# Side-chain changes in a nanobody designed against an ant DUF4806 domain-containing protein

The target was a DUF4806 domain-containing protein from Formicidae: MFNNRLEDINVRRQFMKKMAQFGGDTVAKLVKNIMLETIGYEVAAAYTWTGQKKRLSFKTSKLADTIIAIILKKKDTTTITEVEGCIQEWLRRSGDRKRGLNK

The starting nanobody, numbered sequentially along its chain, was: QVQLVESGGGLVQAGGSLRLSCAASRSIFSLYTMGWYRQAPGKQRELVADILPLGSAAYADSVKGRFTIARDNAKNTAYLQMNSLKPEDTAVYYCNAEEYGDDTEDLWGQGTQVTVSS

In silico complex, binder last:
Amino acid sequence: MFNNRLEDINVRRQFMKKMAQFGGDTVAKLVKNIMLETIGYEVAAAYTWTGQKKRLSFKTSKLADTIIAIILKKKDTTTITEVEGCIQEWLRRSGDRKRGLNK
Amino acid sequence: QVQLVESGGGLVQAGGSLRLSCAASRSIFSLYTMGWYRQAPGKQRELVADILPLGSAAYADSVKGRFTIARDNAKNTAYLQMNSLKPEDTAVYYCNAEEYGDDTEDLWGQGTQVTVSS
């Protein structure tokens, strides 16, 4: 649902502007803050980076591309590979889900 | 100096197609968000499409379904395929690159004229 809205240039630009307000002195901290604001721990359990074990692939999502673009703009000494690694690590460590939630 | 050079503009009949190209002179093209803006006489410049470093594209409502933005990082080039052109698409089209890093200024091309006749 939200992933499809990122094809609208006004929606994506507004989202990127909002997410650019998050602070973080490292790529890992920025990734954490943005991921928590966008999908959170519970939804994160439905994803792996590449879509392994019947989970959704985060790597192929428009949201992943958008987060990478935000961080590249904010951190001029980082690489796409470093940002991807931070997202992958955050997804791996955030297996926790909110108990009892459906939908 | 870092330059963006647009090409592919011209005169076309309504319903026709044009493909704009934007060549960058820097090898770090793959880190930029590339975009196309247009400006018709007497109007403000508007963003019509952009494409993120990893290839996710977004479009303005006025061009969605008719225009396609693409990038070829090996050639340091962005493209705008414009199909089903209408007279209201007439404008100067500008290529834009958002550089990485805080507080850097965008890069702009000099523009290419697209004129769509009835």
């Amino acid at each position: 649902m939200f992933n499809n809205r990122l094809e609208d240039i006004n929606v994506r630009r507004q989202f990127m502007k909002k997410m650019a307000q998050f602070g973080g002195d490292t790529v890992a901290k920025l990734v954490k803050n943005i991921m928590l604001e966008t999908i959170g721990y519970e939804v994160a359990a439905a994803y792996t980076w590449t879509g392994q074990k019947k989970r959704l692939s985060f790597k192929t999502s428009k949201l992943a591309d958008t987060i990478i673009a935000i961080i590249l703009k904010k951190k001029d000494t980082t690489t796409i590979t470093e940002v991807e690694g931070c997202i992958q690590e955050w997804l791996r460590r955030s297996g926790d889900r909110k108990r009892g939630l459906n939908k | 100096q870092v330059q963006l050079v647009e090409s592919g503009g011209g005169l076309v009949q309504a319903g026709g197609s044009l493909r704009l190209s934007c060549a960058a002179s820097r090898s770090i093209f793959s880190l930029y968000t590339m975009g196309w803006y247009r400006q018709a006489p007497g109007k403000q410049r508007e963003l019509v499409a952009d494409i993120l470093p990893l290839g996710s594209a977004a479009y303005a409502d006025s061009v969605k379904g008719r225009f396609t933005i693409a990038r070829d990082n090996a050639k340091n080039t962005a493209y705008l395929q414009m199909n089903s052109l209408k007279p209201e698409d007439t404008a100067v089209y500008y290529c834009n690159a958002e550089e990485y890093g805080d507080d850097t200024e965008d890069l702009w091309g000099q523009g290419t004229q697209v004129t769509v006749s009835s």

All structures and outcomes were computed rather than measured, with each effect judged from a predicted interface.

## L31Y/L52I

Variant L31Y/L52I, modeled against the target, showed a large loss in predicted affinity. In the starting design, Leu31 in CDR1 lay against target Leu72 and Ile80, while Leu52 in CDR2 sat among target Arg12, Met16, Asp65, Thr66 and Ala69. The candidate could not be placed reliably. Either tyrosine's bulk or isoleucine's branching near the backbone may have spoiled the fit.

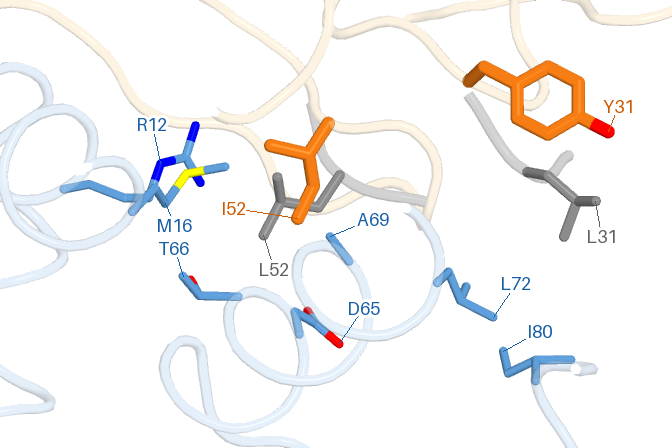
L31Y/L52I near target Arg12, Asp65, Leu72 and Ile80, with old side chains gray, new ones orange and target residues blue. Throughout, dashed lines are the polar contacts of just the one model drawn; the text counts only contacts that most of the models share.

## A58K

Predicted affinity for the target after A58K was sharply reduced. Ala58 in CDR2 had rested on target Glu7 and Ile9, which also formed backbone hydrogen bonds with binder Tyr59. No dependable complex emerged with lysine, suggesting that the closely paired backbones left little room for a long side chain.

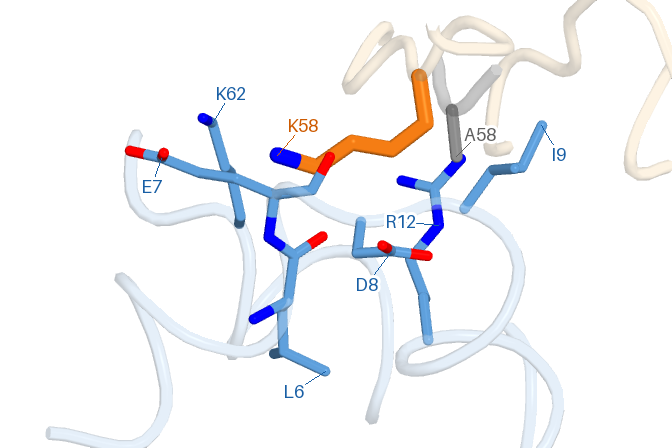
A58K beside target Glu7, Asp8, Ile9 and Arg12.

## S30G/L52I

When modeled, S30G/L52I appeared to impair binding severely. Binder Ser30 had only grazed target Ile80, whereas binder Leu52 lay at the center of the interface. The candidate's position on the target was uncertain. The recurrence of L52I cast suspicion on isoleucine's shape, although glycine could also have loosened CDR1.

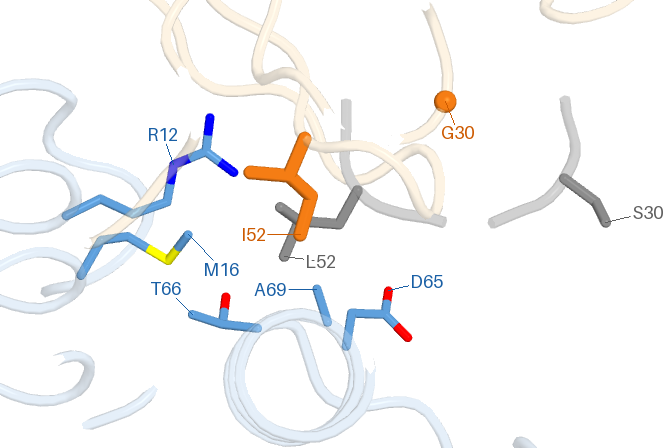
S30G/L52I with target Arg12, Met16, Asp65, Thr66 and Ala69.

## L54W/A58Y

Variant L54W/A58Y gave a large loss in computed affinity. Leu54 in CDR2 had packed against target Asp65, Ile68 and Ile80, and binder Ala58 against target Glu7 and Ile9. Both aromatic replacements needed considerably more space, so crowding at either site could explain why no convincing arrangement was found.

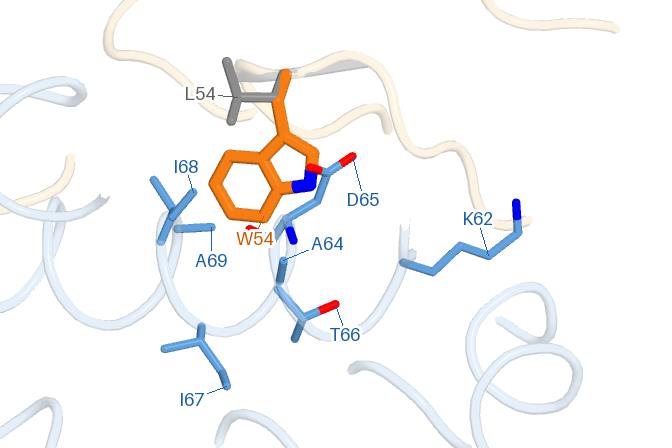
L54W laid onto the incumbent's pose, near target Asp65, Ile68 and Ala69.

## A58I/E98D

Expected affinity after A58I/E98D was greatly reduced, and the complex was poorly defined. Isoleucine added bulk where binder Ala58 had met target Glu7 and Ile9. Aspartate kept the charge of Glu98 in CDR3 but had less reach for its salt bridge to target Arg13. The two effects could not be separated.

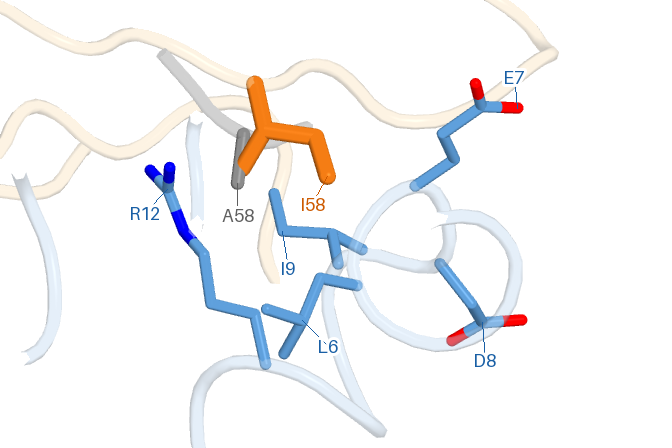
A58I beside target Glu7, Ile9 and Arg12.

## L54I/Y100G

In the model, L54I/Y100G appeared to leave binding essentially unaffected. Binder Ile54 retained target Asp65 and Ile80 but lost Ile68, and removing the binder's Tyr100 ring left only a faint touch on target Lys73 and Asp76. Binder Asp102 gained a salt bridge to target Lys74. This may have offset the loss of binder Ser56's hydrogen bond to target Asp65, and of contacts from binder Ala58 and Tyr59 to target Glu7. The starting design remained the incumbent.

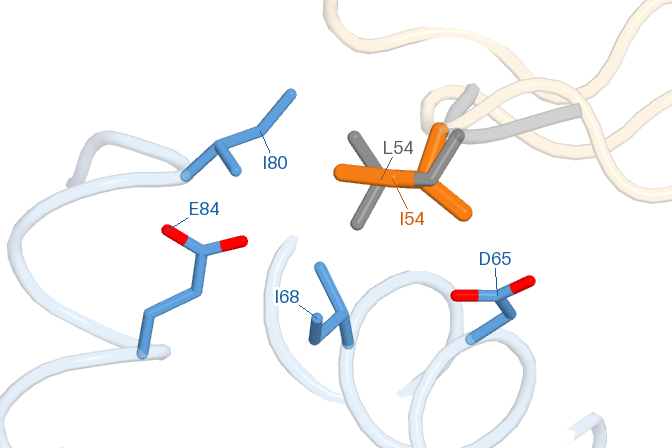
L54I among target Asp65, Ile68, Ile80 and Glu84.

## A58D

Variant A58D showed a large predicted loss in affinity, with no reliable placement on the target. Where the binder's alanine methyl had fitted against target Glu7 and Ile9, a carboxylate would probably be crowded and partly stripped of water. Repulsion from target Glu7 and Asp8 may have added to the cost.

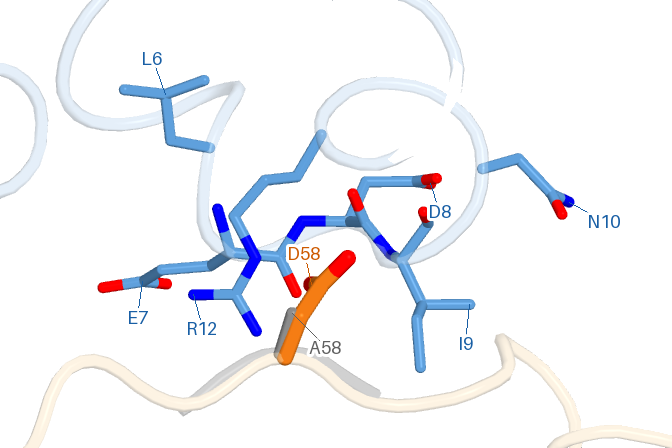
A58D laid onto the incumbent's pose, beside target Glu7, Asp8 and Ile9.

## L52E/P53V

Modeled affinity after L52E/P53V fell steeply, and no trustworthy complex was obtained. Glutamate introduced a charge where binder Leu52 had packed against a surface that included target Met16 and the acidic Asp65. Valine removed the ring of binder Pro53, which had contacted target Leu72 and probably helped shape CDR2. Either change could have been responsible.

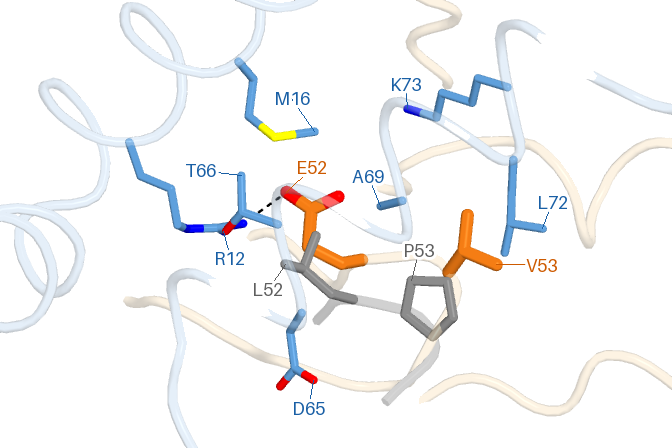
L52E/P53V with target Met16, Asp65, Ala69 and Leu72.

## D50E/L54D

The modeled pair D50E/L54D appeared to weaken binding greatly. Binder Asp50 had touched target Ile9 and formed salt bridges with target Arg12 and Arg13, and the longer glutamate may not have fitted there. Aspartate in place of binder Leu54 would have faced target Asp65 while giving up hydrophobic packing. Without a dependable pose, both explanations remained tentative.

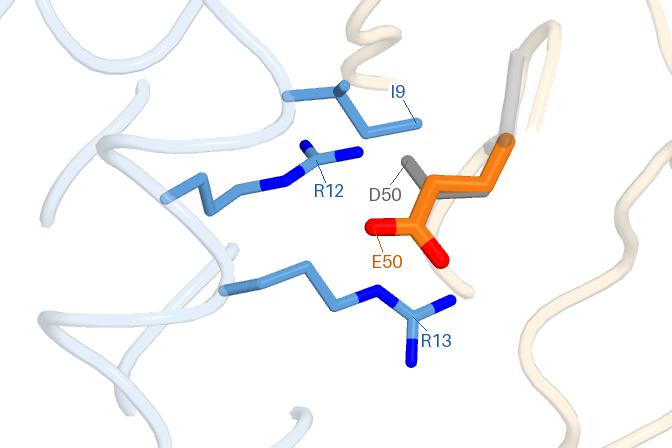
D50E laid onto the incumbent's pose, near target Ile9, Arg12 and Arg13.

## A58H

Variant A58H brought a large loss in predicted affinity and left the binder's orientation unresolved. Histidine, like lysine and aspartate, was a poor substitute for the alanine facing target Glu7 and Ile9. Because these replacements differed in charge, size was the likeliest shared problem.

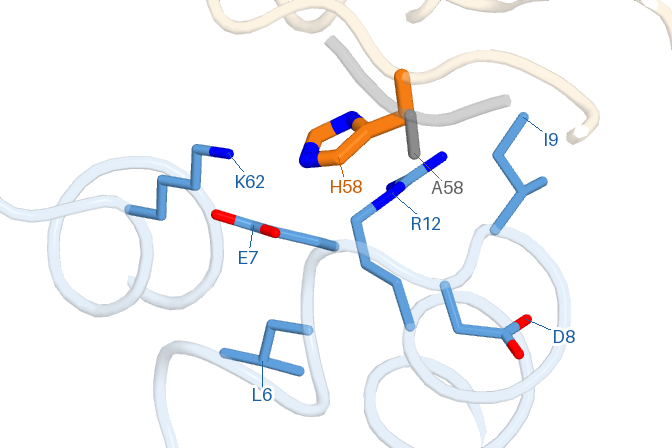
A58H beside target Glu7, Ile9, Arg12 and Lys62.

## G55D/G101Y

Computed affinity after G55D/G101Y was much reduced, with no well-defined complex. Binder Gly55 had lain at the edge of target Asp65, and binder Gly101 had shared a backbone hydrogen bond with target Lys73. Glycine permits tight turns and close approaches, so a side chain at either position may have distorted its loop.

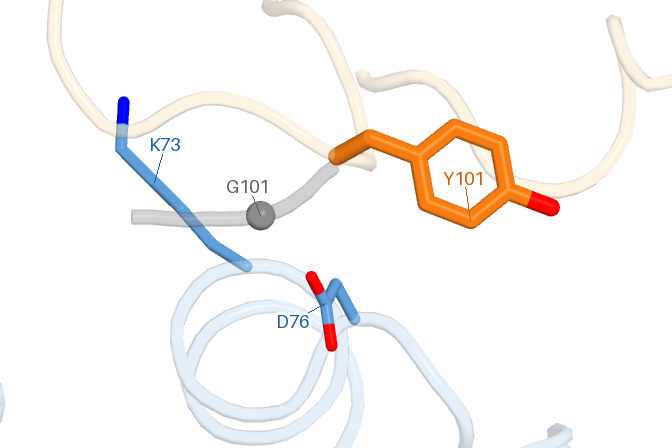
G101Y near target Lys73 and Asp76.

## L31R/D50I

When modeled, L31R/D50I appeared to enhance binding, and this candidate became the incumbent. Binder Arg31 exchanged leucine's packing for hydrogen bonds to the backbone of target Asp76 and Thr78, in a loop where carbonyls could suit a long hydrogen-bond donor. Binder Ile50 kept the contact with target Ile9 but gave up the salt bridges to target Arg12 and Arg13, which were evidently dispensable here.

Binder Ser56 now bonded to target Arg12 through its side chain instead of its backbone, and binder Leu52 lost contact with target Met16. Neither change could be credited alone.

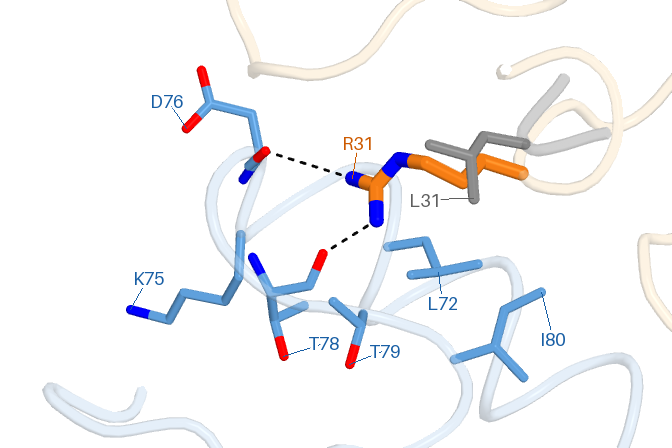
L31R with target Leu72, Asp76, Thr78 and Ile80.

## Y59H/E98D

Variant Y59H/E98D showed essentially no change in predicted affinity and was not retained. Binder His59 lost tyrosine's backbone hydrogen bonds to target Glu7 and Ile9. Binder Glu98 only brushed target Met16 and Lys73 in the incumbent, whereas aspartate formed a salt bridge with that lysine. Gain and loss may have canceled.

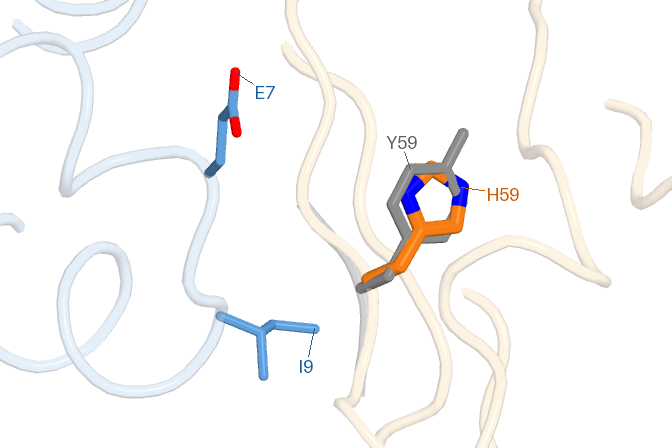
Y59H beside target Glu7 and Ile9.

## I50Y/A57Y

Predicted affinity after I50Y/A57Y dropped sharply, and the binder could not be positioned with confidence. Binder Ile50 had rested on target Ile9, while binder Ala57 had skimmed target Leu6, Glu7 and Arg12. One or both tyrosines may have pushed CDR2 away from this segment.

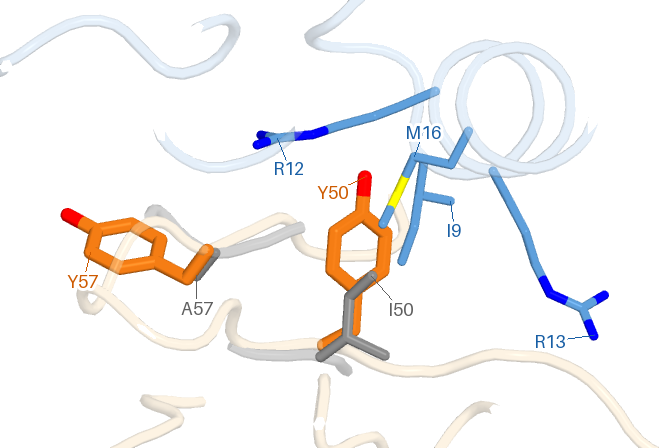
I50Y/A57Y with target Ile9, Arg12, Arg13 and Met16.

## Y100I

In the model, Y100I appeared to impair binding. The incumbent's Tyr100 lay against target Leu72 and Asp76. Isoleucine instead met target Met16, Ile70 and Lys73, with a backbone hydrogen bond to that lysine. These plausible contacts did not explain the decline, although the ring's packing may have been worth more.

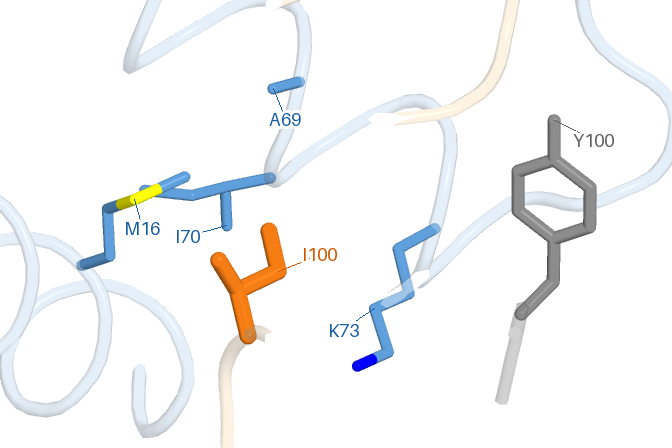
Y100I, with the incumbent laid onto the new pose, near target Met16, Ile70 and Lys73.

## R31Y

Variant R31Y produced a large loss in computed affinity and no credible pose. Binder Arg31 had hydrogen-bonded to the backbone of target Asp76 and Thr78. A rigid tyrosine ring probably could neither reproduce those bonds nor fit as the smaller starting leucine had.

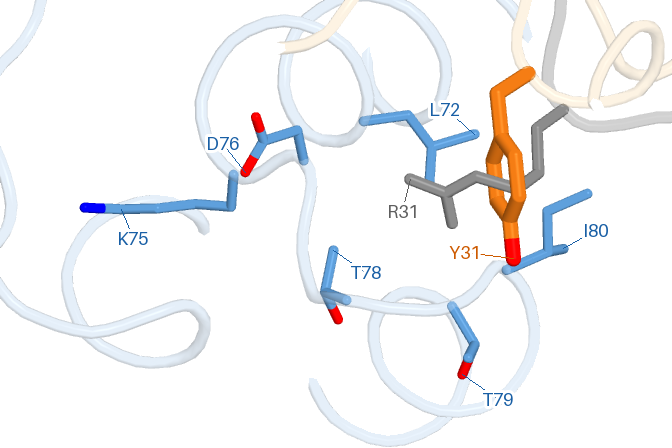
R31Y with target Leu72, Asp76, Thr78 and Ile80.

## S30T/S56V

Expected affinity after S30T/S56V was greatly reduced, leaving the complex uncertain. Binder Ser30 had scarcely reached target Ile80, but binder Ser56 had hydrogen-bonded to target Arg12 and Asp65 and lain against target Lys62. Losing that hydroxyl to valine was the likelier cause, although the change was not tested alone.

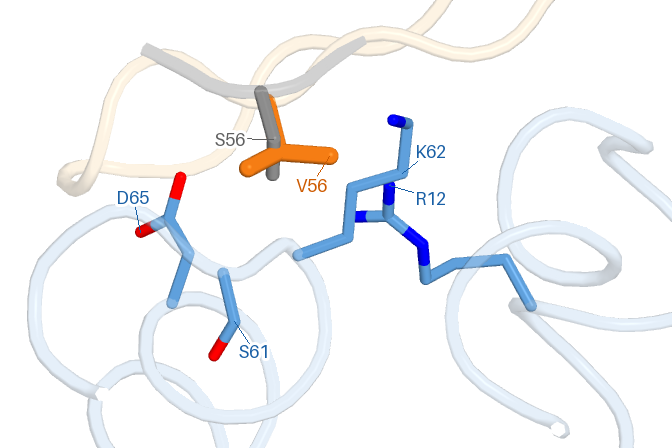
S56V laid onto the incumbent's pose, among target Arg12, Lys62 and Asp65.

## E99H

The modeled change E99H appeared to enhance binding and joined L31R/D50I in the incumbent. Glu99 in CDR3 had made only marginal contact with target Lys73, and histidine made no persistent target contact. The contacts therefore did not explain the gain, which may have reflected an effect on loop shape or charge.

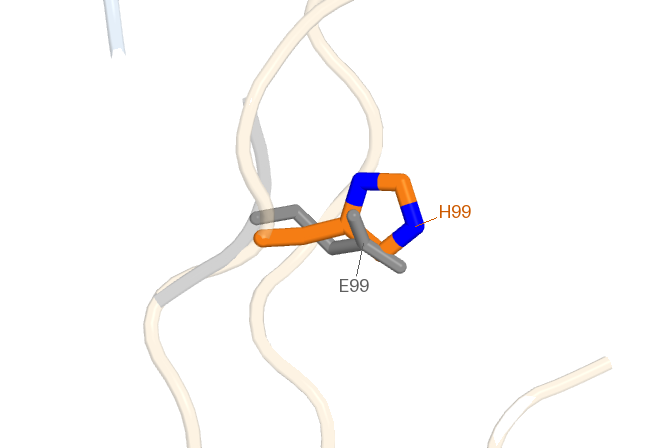
E99H, with no target residue close enough to be drawn.

## T33I/T104S

Variant T33I/T104S showed a gain in predicted affinity, and both changes were kept. Thr33 in CDR1 had hardly touched target Ala69, whereas the larger, nonpolar isoleucine packed against it. Binder position 104 had no lasting target contact before or after, and binder Arg31 lost its hydrogen bond to target Asp76. The new packing was a plausible cause, but its effect was not isolated.

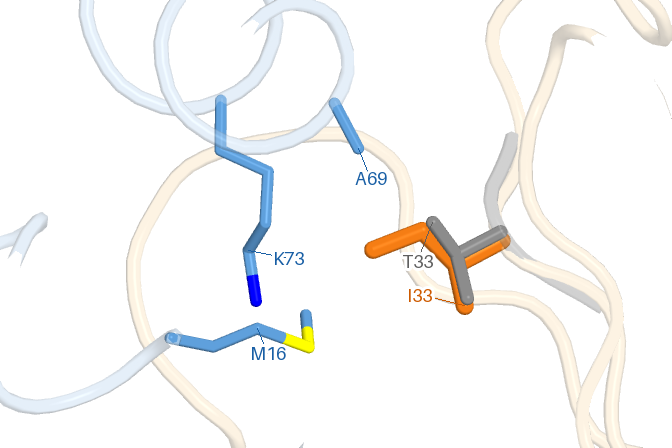
T33I near target Met16, Ala69 and Lys73.

## L31R/T33I/D50I/E99H/T104S

The best design overall carried these five changes and was predicted to bind far better than the start: QVQLVESGGGLVQAGGSLRLSCAASRSIFSRYIMGWYRQAPGKQRELVAIILPLGSAAYADSVKGRFTIARDNAKNTAYLQMNSLKPEDTAVYYCNAEHYGDDSEDLWGQGTQVTVSS

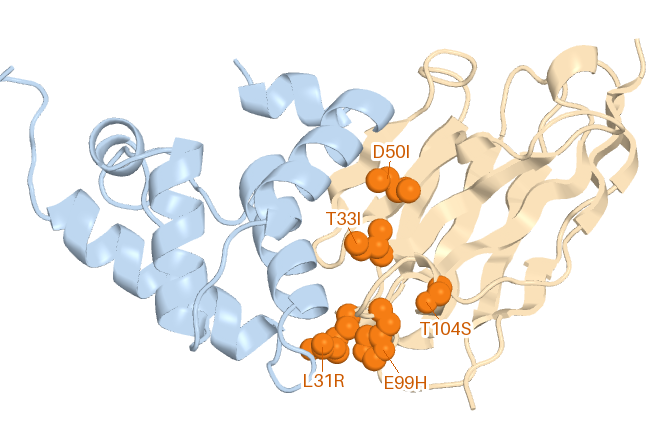
The whole final complex, with the target pale blue, the binder pale orange and side chains that differ from the start as orange spheres.

The predictions favored an interface centered on CDR2. Binder Leu52, Pro53 and Leu54 covered the target helix bearing Asp65, Ile68, Ala69 and Leu72, while the small, polar Ser56 of the binder bonded to target Arg12 and Asp65. Hydrophobic binder Leu47 and Ile50 met target Ile9, and alanine at binder position 58 appeared to let the neighboring Tyr59 pair with the backbone of target Glu7 and Ile9.

Around this core, the favored binder had arginine at position 31, finally bonding to the backbone of target Leu72 and Thr78, and a nonpolar side chain at 33 against target Ala69. Its aromatic Tyr100 and the backbone of its Gly101 engaged target Lys73, while its Glu98 and Lys64 formed salt bridges with target Lys73 and Glu7, respectively.

On the binder, the predictions most clearly disfavored larger residues at 58, tyrosine at 31 and, less strongly, isoleucine at 100. On the weaker evidence of paired changes, they also favored keeping Leu52, Ser56 and the loop glycines, and avoiding acidic side chains at 52 and 54, opposite target Asp65.